Antibody substitutions against a clostridial DUF1450 protein

A tyrosine on a β-strand marks this site on the DUF1450 domain-containing protein from Clostridia, with a helix nearby and loops rich in glycine and cysteine around it. The binder is an antibody Fv. All structures and binding outcomes here are computational estimates, and none has been measured.

Target sequence: MIVICPGCSGIDCEVVKREFKDEKIVYGCIGECGGRMDDTIVAFVDGTFVEAKSEKEFIFKAKNILRR

Starting design: VH: QVQLVQSGAEVKKPGASVKVSCKASGYTYDTAYISWVRQAPGQGIEWMGWIFPVYGITNYAQKVQGRVTMTTDRSTSTAYMDLRSLRSDDTAVYYCARFELEDLQAPPDTEPRYVWGQGTTVTVSS VL: DVVMTQSPLSLPVTLGQPASISCRSSQSRHPDLLSRFLNWFQQRPGQSPRRLIYKASNRASGVPDRFSGSGSGTDFTLKISRVEAEDVGFYYCMQSLYEPPTFGGGTKVEIK

The two are predicted to dock like this:
């Protein structure tokens, strides 16, 4: 399961849906943004907290966690 | 047919604490969060905080930060809001509300479930 | 905190006439996303709130078709095409895109 915080993330939902089509993807703020206004992608991937500076970095990190 | 049933009305003195319960019925546990709000007499709705039970993540409104604790008991499908160091301006009806976060893999027109409890009146008076 | 500004604060309406309530967000960082997290709630006297509209324009289950929502960016509108006596109460917009989630100040709808 992936939980993505939309208010602090600039990530394209359609890209995430396509890259993780077999995953449950939850889209909503759960309060982990930490007041960020810098477009840092903030998410949980199978319960692991993930920060990424870009969509490409996020996909890479998330795929590594999900392979396990 | 989701229902949220809250604990009964409470009368408290300043400096005391109150713990309001919110029990979900007709539910399998899922990726929803519990929001707590309050409404003072004749006033609008004020958000107090939320809990995301799957990860145990809590967020509290700045106005009540340090005085509130929100917890869940997954075995009883019950959420709790504990408000300490009560003041007369804490007099309000307290509501729990449960709603699903959007599932991006669900059909686009899927209505996210959003359910309110019946409210719990807390009166703080000397 | 993101301020949701409702207008008007009080709305006296003649039975059978239309009513319109506006809601504006103080935050415009993600104008293409806010509609996705924009809700309208009705609170009848003595009752808990109930959702009328989700995702800015979709009617919730069991809500009469005289209620409609519209808007995008930072500006949203709730309309009641023909006000009935049971529509008396308070109406709130609410956003859950930005932390913390916030409600509008409310609009009191009453029959004049």
């Amino acid at each position: 399961m992936i939980v993505i915080c939309p208010g602090c993330s600039g990530i394209d939902c359609e890209v995430v849906k396509r890259e993780f089509k077999d995953e449950k993807i939850v889209y909503g703020c759960i309060g982990e943004c930490g007041g960020r206004m810098d477009d840092t992608i903030v998410a949980f991937v199978d319960g692991t907290f993930v920060e990424a500076k870009s969509e490409k970095e996020f996909i890479f990190k998330a795929k590594n966690i999900l392979r396990r | 047919q989701v229902q949220l049933v809250q604990s009964g009305a409470e009368v408290k003195k300043p400096g005391a604490s109150v713990k309001v319960s919110c029990k979900a019925s007709g539910y399998t546990y899922d990726t929803a969060y519990i929001s707590w709000v309050r409404q003072a007499p004749g006033q609008g709705i004020e958000w107090m905080g939320w809990i995301f039970p799957v990860y145990g993540i809590t967020n509290y409104a700045q106005k009540v930060q340090g005085r509130v604790t929100m917890t869940t008991d997954r075995s009883t499908s019950t959420a709790y809001m504990d408000l300490r160091s009560l003041r007369s301006d804490d007099t309000a009806v307290y509501y729990c509300a449960r709603f699903e976060l959007e599932d991006l893999q669900a059909p686009p027109d899927t209505e996210p479930r959003y359910v309110w409890g019946q409210g719990t009146t807390v009166t703080v008076s000397s | 905190d993101v301020v949701m500004t409702q207008s008007p604060l009080s709305l006296p309406v003649t039975l059978g006439q239309p009513a319109s309530i506006s809601c504006r967000s103080s935050q415009s960082r993600h104008p293409d996303l806010l509609s996705r997290f924009l809700n309208w709630f009705q609170q009848r006297p003595g009752q808990s709130p109930r959702r009328l509209i989700y995702k800015a324009s979709n009617r919730a289950s069991g809500v009469p078709d005289r209620f409609s929502g519209s808007g995008s960016g930072t500006d949203f509108t709730l309309k009641i095409s023909r006000v009935e006596a049971e529509d008396v109460g308070f109406y709130y917009c609410m956003q859950s895109l930005y932390e913390p989630p916030t409600f509008g100040g409310g609009t009191k709808v009453e029959i004049k």

Heavy-chain residues carry the prefix H:, light-chain residues L:, and target residues none. Numbering runs sequentially along each chain. Each mutant is made from the current lead, initially the starting design, and compared with it.

The first mutant changes H:aspartate 103 to tryptophan in CDR-H3, where the aspartate rests against Lys24. Predicted binding is far weaker. The model finds no reliable arrangement for the complex, so there are no new contacts to interpret, though losing an acid beside a lysine is a plausible cost.

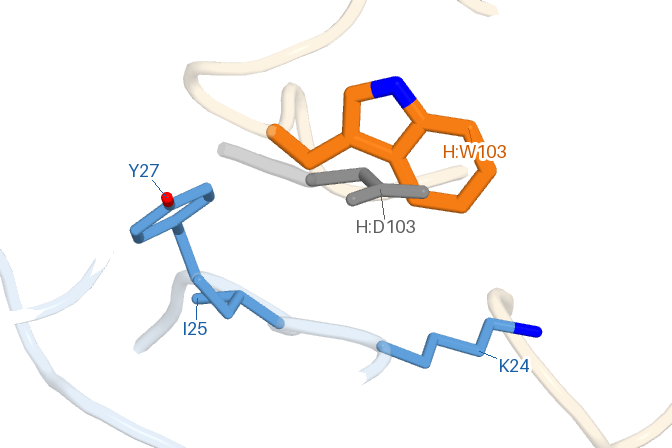
H:aspartate 103 to tryptophan near Lys24, Ile25 and Tyr27, with the old side chain gray, the new one orange and the target blue. Dashes in these pictures mark polar contacts in a single prediction; only those that persist from model to model count as bonds in the text.

Next door, H:leucine 104 to tryptophan replaces a side chain lying among Cys13, Lys17, Ile25 and Tyr27, at a position whose backbone hydrogen-bonds to that of Ile25. Computed binding goes down sharply. Again the placement is uncertain. The space between helix and strand may be too small for an indole ring.

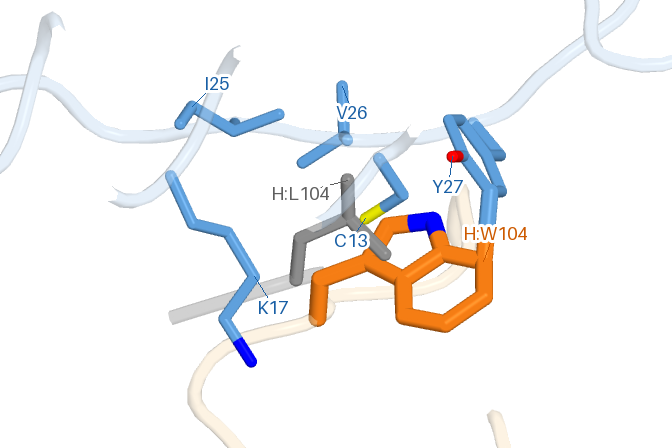
H:leucine 104 to tryptophan with Cys13, Lys17, Ile25 and Tyr27.

In CDR-L3, one mutant combines L:tyrosine 98 to glutamate with L:glutamate 99 to threonine. The tyrosine has no stable target contact, and the original glutamate lies against Gly31. The pair is predicted to be helpful and enters the current lead. L:Glu98 stays clear of the target, and L:Thr99 only grazes Cys29 and Gly31. Elsewhere, H:Gln105 gains packing and a hydrogen bond at Lys17, and L:Leu33 reaches Pro6. A shorter, neutral residue may suit the glycine-rich loop, but neither substitution can be credited alone.

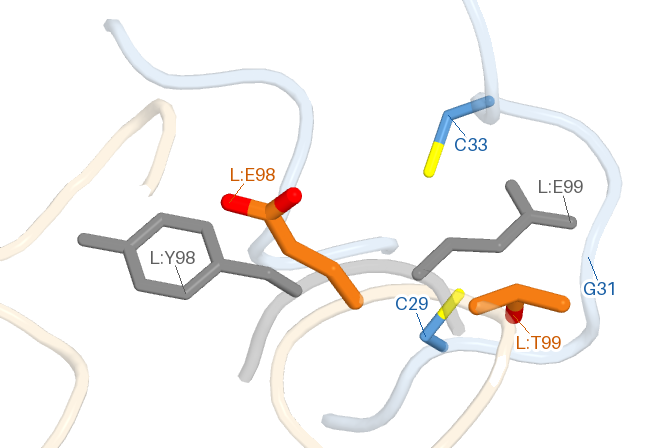
L:tyrosine 98 to glutamate and L:glutamate 99 to threonine, with Cys29, Gly31 and Cys33.

On this background, H:aspartate 103 to tryptophan again removes the acid lying against Lys24. Predicted affinity is much lower. The ring can now be placed, against Lys24 and Val26, but H:Gln105 trades its hydrogen bonds to the Lys17 and Phe20 backbones for one to Ile25, and L:Leu33 leaves Pro6. The added bulk appears to disturb the neighboring contacts.

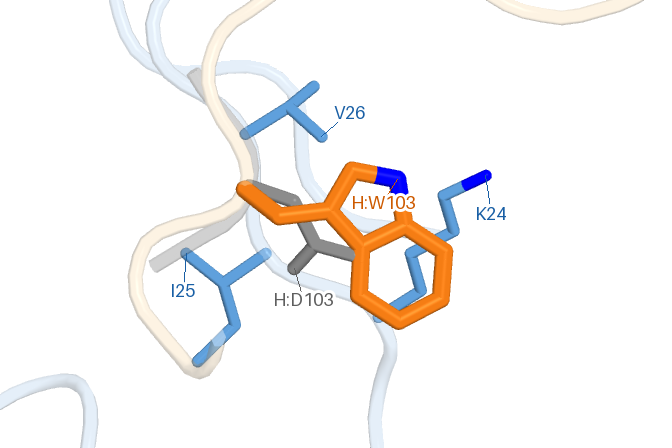
H:aspartate 103 to tryptophan with Lys24, Ile25 and Val26.

In CDR-L1, L:histidine 30 to arginine replaces a residue that touches Gly7 and hydrogen-bonds to its backbone. Computed binding goes up, and the arginine is carried forward. It keeps the packing on Gly7 without the hydrogen bond, while H:Phe52 gains contact with Val3. A long, positive side chain may suit the backbone carbonyls of this loop, though the contacts do not establish that.

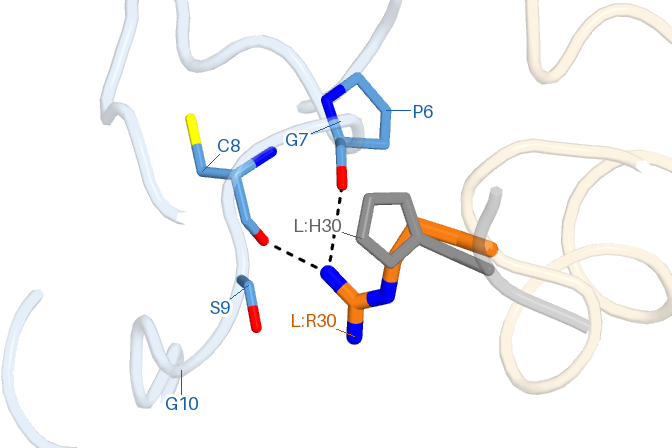
L:histidine 30 to arginine beside the loop from Pro6 to Gly10.

Another mutant pairs H:glutamine 105 to tryptophan with L:arginine 29 to tyrosine. The glutamine packs against Ile25 and hydrogen-bonds to the backbones of Phe20 and Glu23, while the arginine bonds to the backbone of the target's Arg36. The pair is predicted to be harmless but no improvement, and is not kept. H:Trp105 retains the Glu23 bond and covers Lys17, Lys21 and Ile25, and L:Tyr29 meets Gly35 and Met37. New packing may offset the lost hydrogen bonds, or one substitution may mask the other.

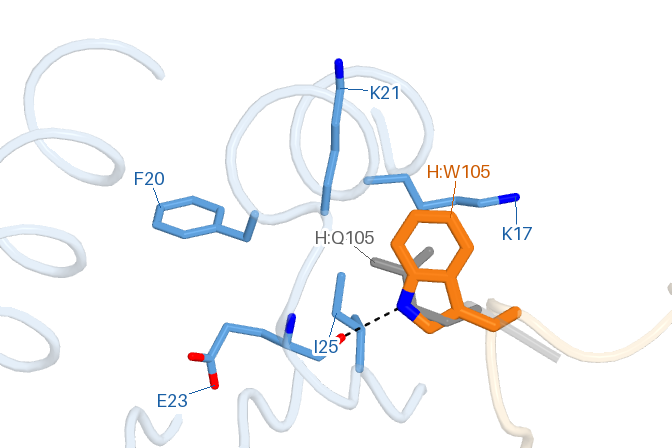
H:glutamine 105 to tryptophan with Lys17, Phe20, Lys21, Glu23 and Ile25.

L:arginine 29 to leucine, at the position bonded to the target's Arg36 backbone, comes together with L:leucine 97 to tyrosine, which replaces a contact with Pro6. This mutant is expected to reduce affinity. L:Leu29 touches Met37 and L:Tyr97 touches Pro6 and Gly7, but L:Leu33 loses Pro6. Crowding at the proline or the missing hydrogen bond could be responsible.

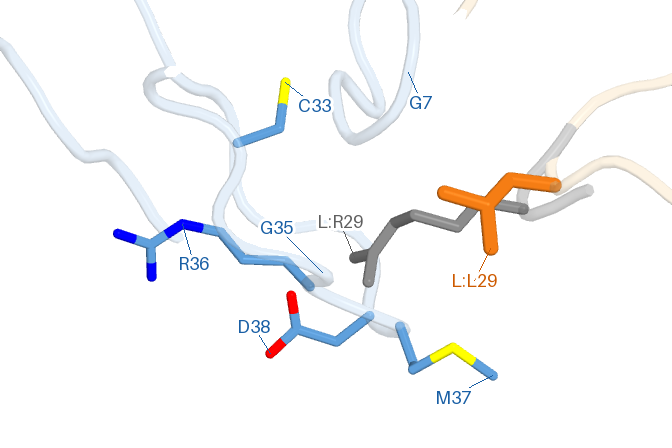
L:arginine 29 to leucine with Gly35, Arg36 and Met37.

With L:Arg30 now in place, H:aspartate 103 to tryptophan returns at the contact with Lys24. Predicted binding is weaker. The tryptophan still meets Lys24, but H:Leu101 loses Gly28, and H:Gln105 again gives up Phe20 and bonds to Ile25. Touching the lysine does not seem to be enough.

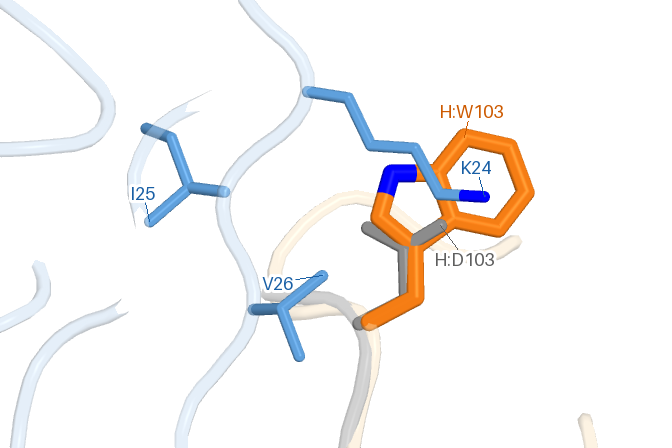
H:aspartate 103 to tryptophan beside Lys24, Ile25 and Val26.

L:proline 101 to serine alters a CDR-L3 position with no lasting target contact. Predicted affinity is essentially unchanged, and the proline stays. The serine makes no steady contact either. H:Asn59 loses its hydrogen bond to Ile30 and L:Thr99 leaves Gly31, apparently at little cost.

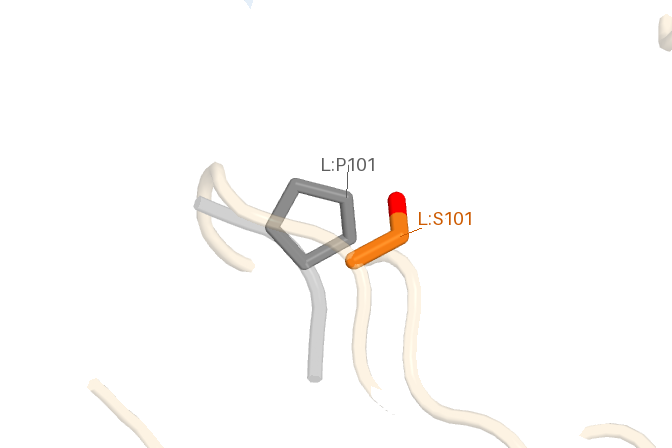
L:proline 101 to serine, with no target residue close enough to be drawn.

L:arginine 30 to glutamine replaces the side chain resting on Gly7. Computed binding goes down. The glutamine hydrogen-bonds to the backbones of Pro6 and Ser9, while H:Tyr33 loses its packing on Cys29. Histidine and glutamine both form hydrogen bonds here and both fare worse than arginine, which suggests that reach or positive charge matters more.

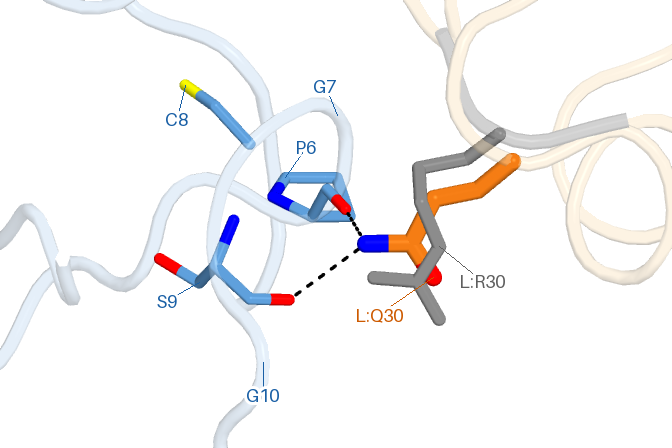
L:arginine 30 to glutamine with Pro6, Gly7 and Ser9.

In CDR-H1, H:threonine 31 to aspartate changes a residue that sits against Met1 and Val26. Predicted binding stays about level, and the substitution is not adopted. The aspartate forms a salt bridge with Lys24 but leaves both hydrophobic partners, while H:Phe52 and H:Tyr55 add contacts with Met1. The charge pair probably only repays the packing it displaces.

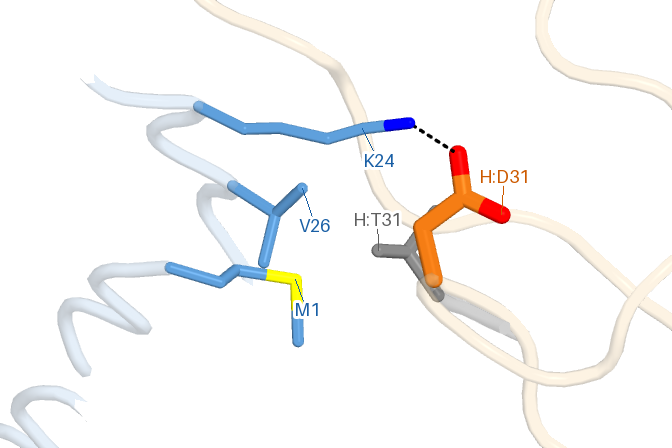
H:threonine 31 to aspartate with Met1, Lys24 and Val26.

H:aspartate 103 to serine puts a small, neutral residue at the position facing Lys24. It is predicted to be harmful. The serine leaves the lysine and merely brushes Ile25 and Val26, and H:Gln105 once more swaps its Phe20 bond for one to Ile25. Since small and large replacements both lose ground, bulk cannot be the whole explanation. The aspartate probably contributes through its charge or by shaping the loop, although no salt bridge is seen.

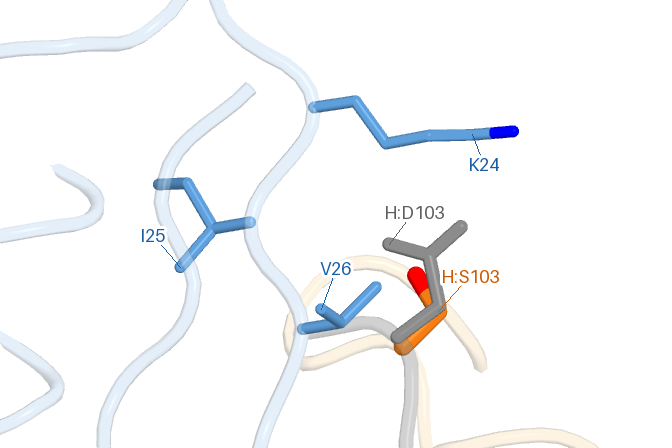
H:aspartate 103 to serine with Lys24, Ile25 and Val26.

H:glutamate 102 to phenylalanine alters a position joined to Tyr27 by a backbone-to-backbone hydrogen bond. The substitution is expected to reduce affinity greatly. The bond survives and the new ring packs against Tyr27, but L:Arg36 loses its own contact with that tyrosine, and the H:Asn59 hydrogen bond moves from Ile30 to Gly31. The ring may displace the light-chain arginine, though these changes hardly account for so large a drop.

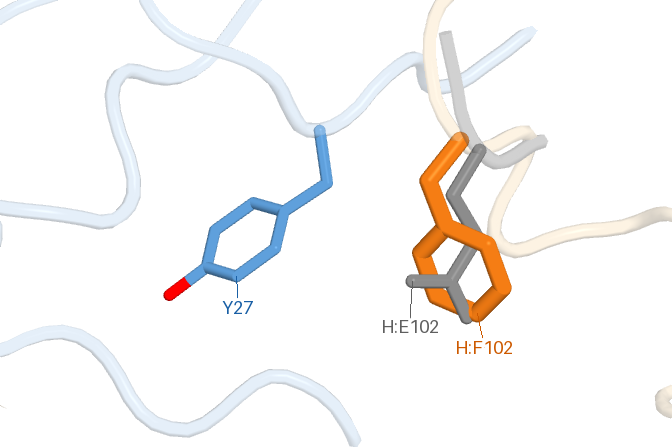
H:glutamate 102 to phenylalanine beside Tyr27.

H:threonine 31 to asparagine is combined with H:leucine 104 to glutamine. The threonine touches Met1 and Val26, and the leucine sits among Cys13, Lys17, Ile25 and Tyr27. Predicted affinity is far lower. H:Asn31 touches Lys24 and Val26. H:Gln104 keeps the backbone pairing with Ile25 and adds a backbone hydrogen bond to Lys17, but no longer reaches Cys13. H:Tyr33 also loses Cys29, and H:Gln105 its packing on Ile25. A polar amide in a largely hydrophobic pocket is a likely cause, although the asparagine may contribute.

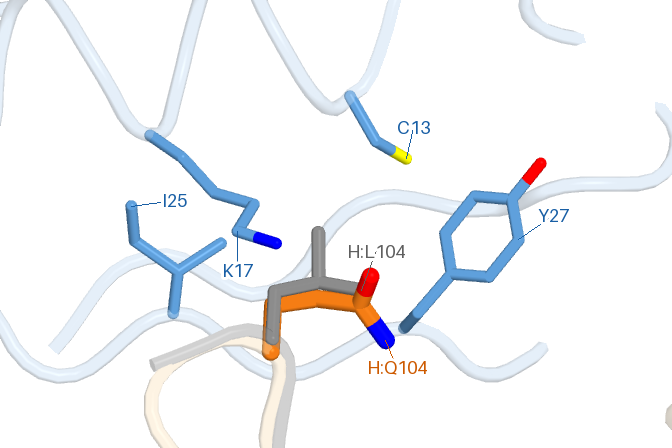
H:leucine 104 to glutamine with Cys13, Lys17, Ile25 and Tyr27.

H:threonine 31 to arginine, made alone, also replaces the contact with Met1 and Val26. Predicted binding is weaker. The arginine keeps Val26 but brings its positive charge close to Lys24. Repulsion would fit, given that aspartate is tolerated at the same position.

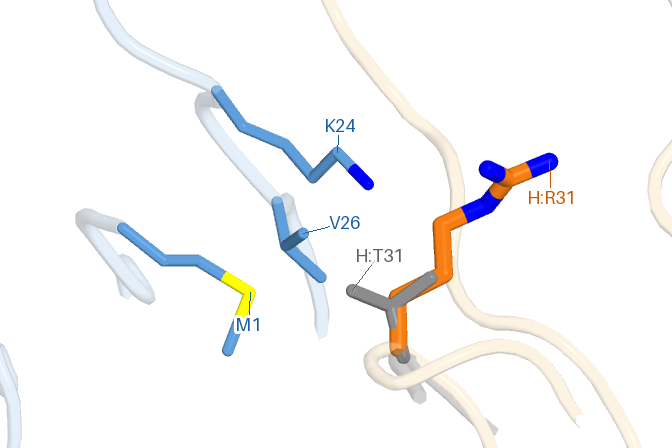
H:threonine 31 to arginine with Met1, Lys24 and Val26.

H:tyrosine 33 to leucine, also in CDR-H1, replaces a residue that packs against Cys29 and Ile30 and hydrogen-bonds to their backbones. It is expected to enhance affinity, and the mutant becomes the current lead. The leucine touches only Ile30. H:Trp50 gains a hydrogen bond to the Ile30 backbone, while H:Leu101 loses Gly28. The smaller side chain may let the loop settle against the tryptophan while preserving a hydrophobic partner for the isoleucine.

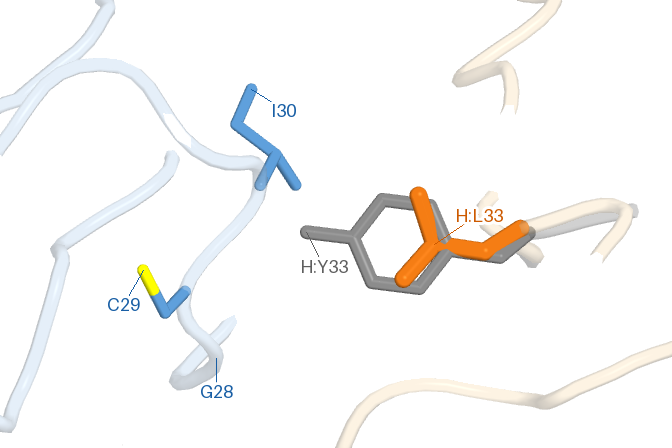
H:tyrosine 33 to leucine with Gly28, Cys29 and Ile30.

This mutant is the best design overall, carrying H:Leu33, L:Arg30, L:Glu98 and L:Thr99. Its predicted binding is far stronger than that of the starting design, and its modelled interface is moderately confident.

Final design: VH: QVQLVQSGAEVKKPGASVKVSCKASGYTYDTALISWVRQAPGQGIEWMGWIFPVYGITNYAQKVQGRVTMTTDRSTSTAYMDLRSLRSDDTAVYYCARFELEDLQAPPDTEPRYVWGQGTTVTVSS VL: DVVMTQSPLSLPVTLGQPASISCRSSQSRRPDLLSRFLNWFQQRPGQSPRRLIYKASNRASGVPDRFSGSGSGTDFTLKISRVEAEDVGFYYCMQSLETPPTFGGGTKVEIK

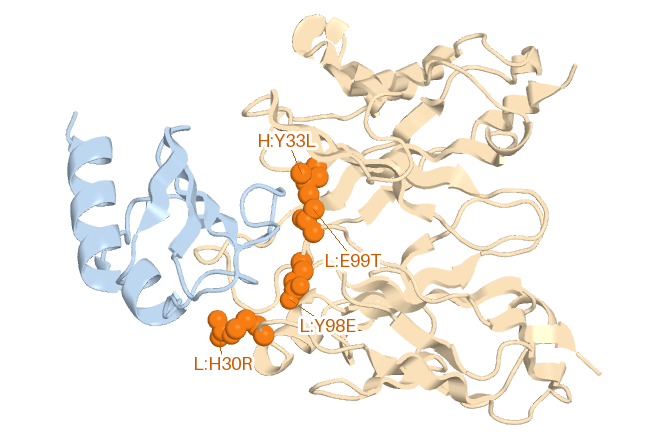
The final complex, with the target pale blue, the binder pale orange and side chains that differ from the start as orange spheres.

The predictions favor a CDR-H3 that pairs backbone to backbone with Ile25 and Tyr27, with glutamate at H:102, aspartate at H:103 beside Lys24, and a medium-sized hydrophobic residue, leucine, at H:104 between helix and strand. Around Ile30 they favor leucine at H:33, alongside H:Trp50 and H:Phe52. H:Tyr55 covers Met1, Val3 and Phe44, though these aromatic positions are untested. The loop at Pro6 and Gly7 is best served by arginine at L:30, which also bonds to the Ser9 backbone in the final model, with L:Leu33, L:Phe37 and L:Leu97 around the proline. L:Glu98 and L:Thr99 are favored as a pair.

The predictions argue against large aromatics at H:102 to H:104, removal of the acid at H:103, positive charge at H:31 near Lys24, and probably a polar side chain at H:104. On this target an added hydrogen bond or salt bridge does not by itself raise predicted affinity, so each substitution is best judged together with what its neighbors gain or lose.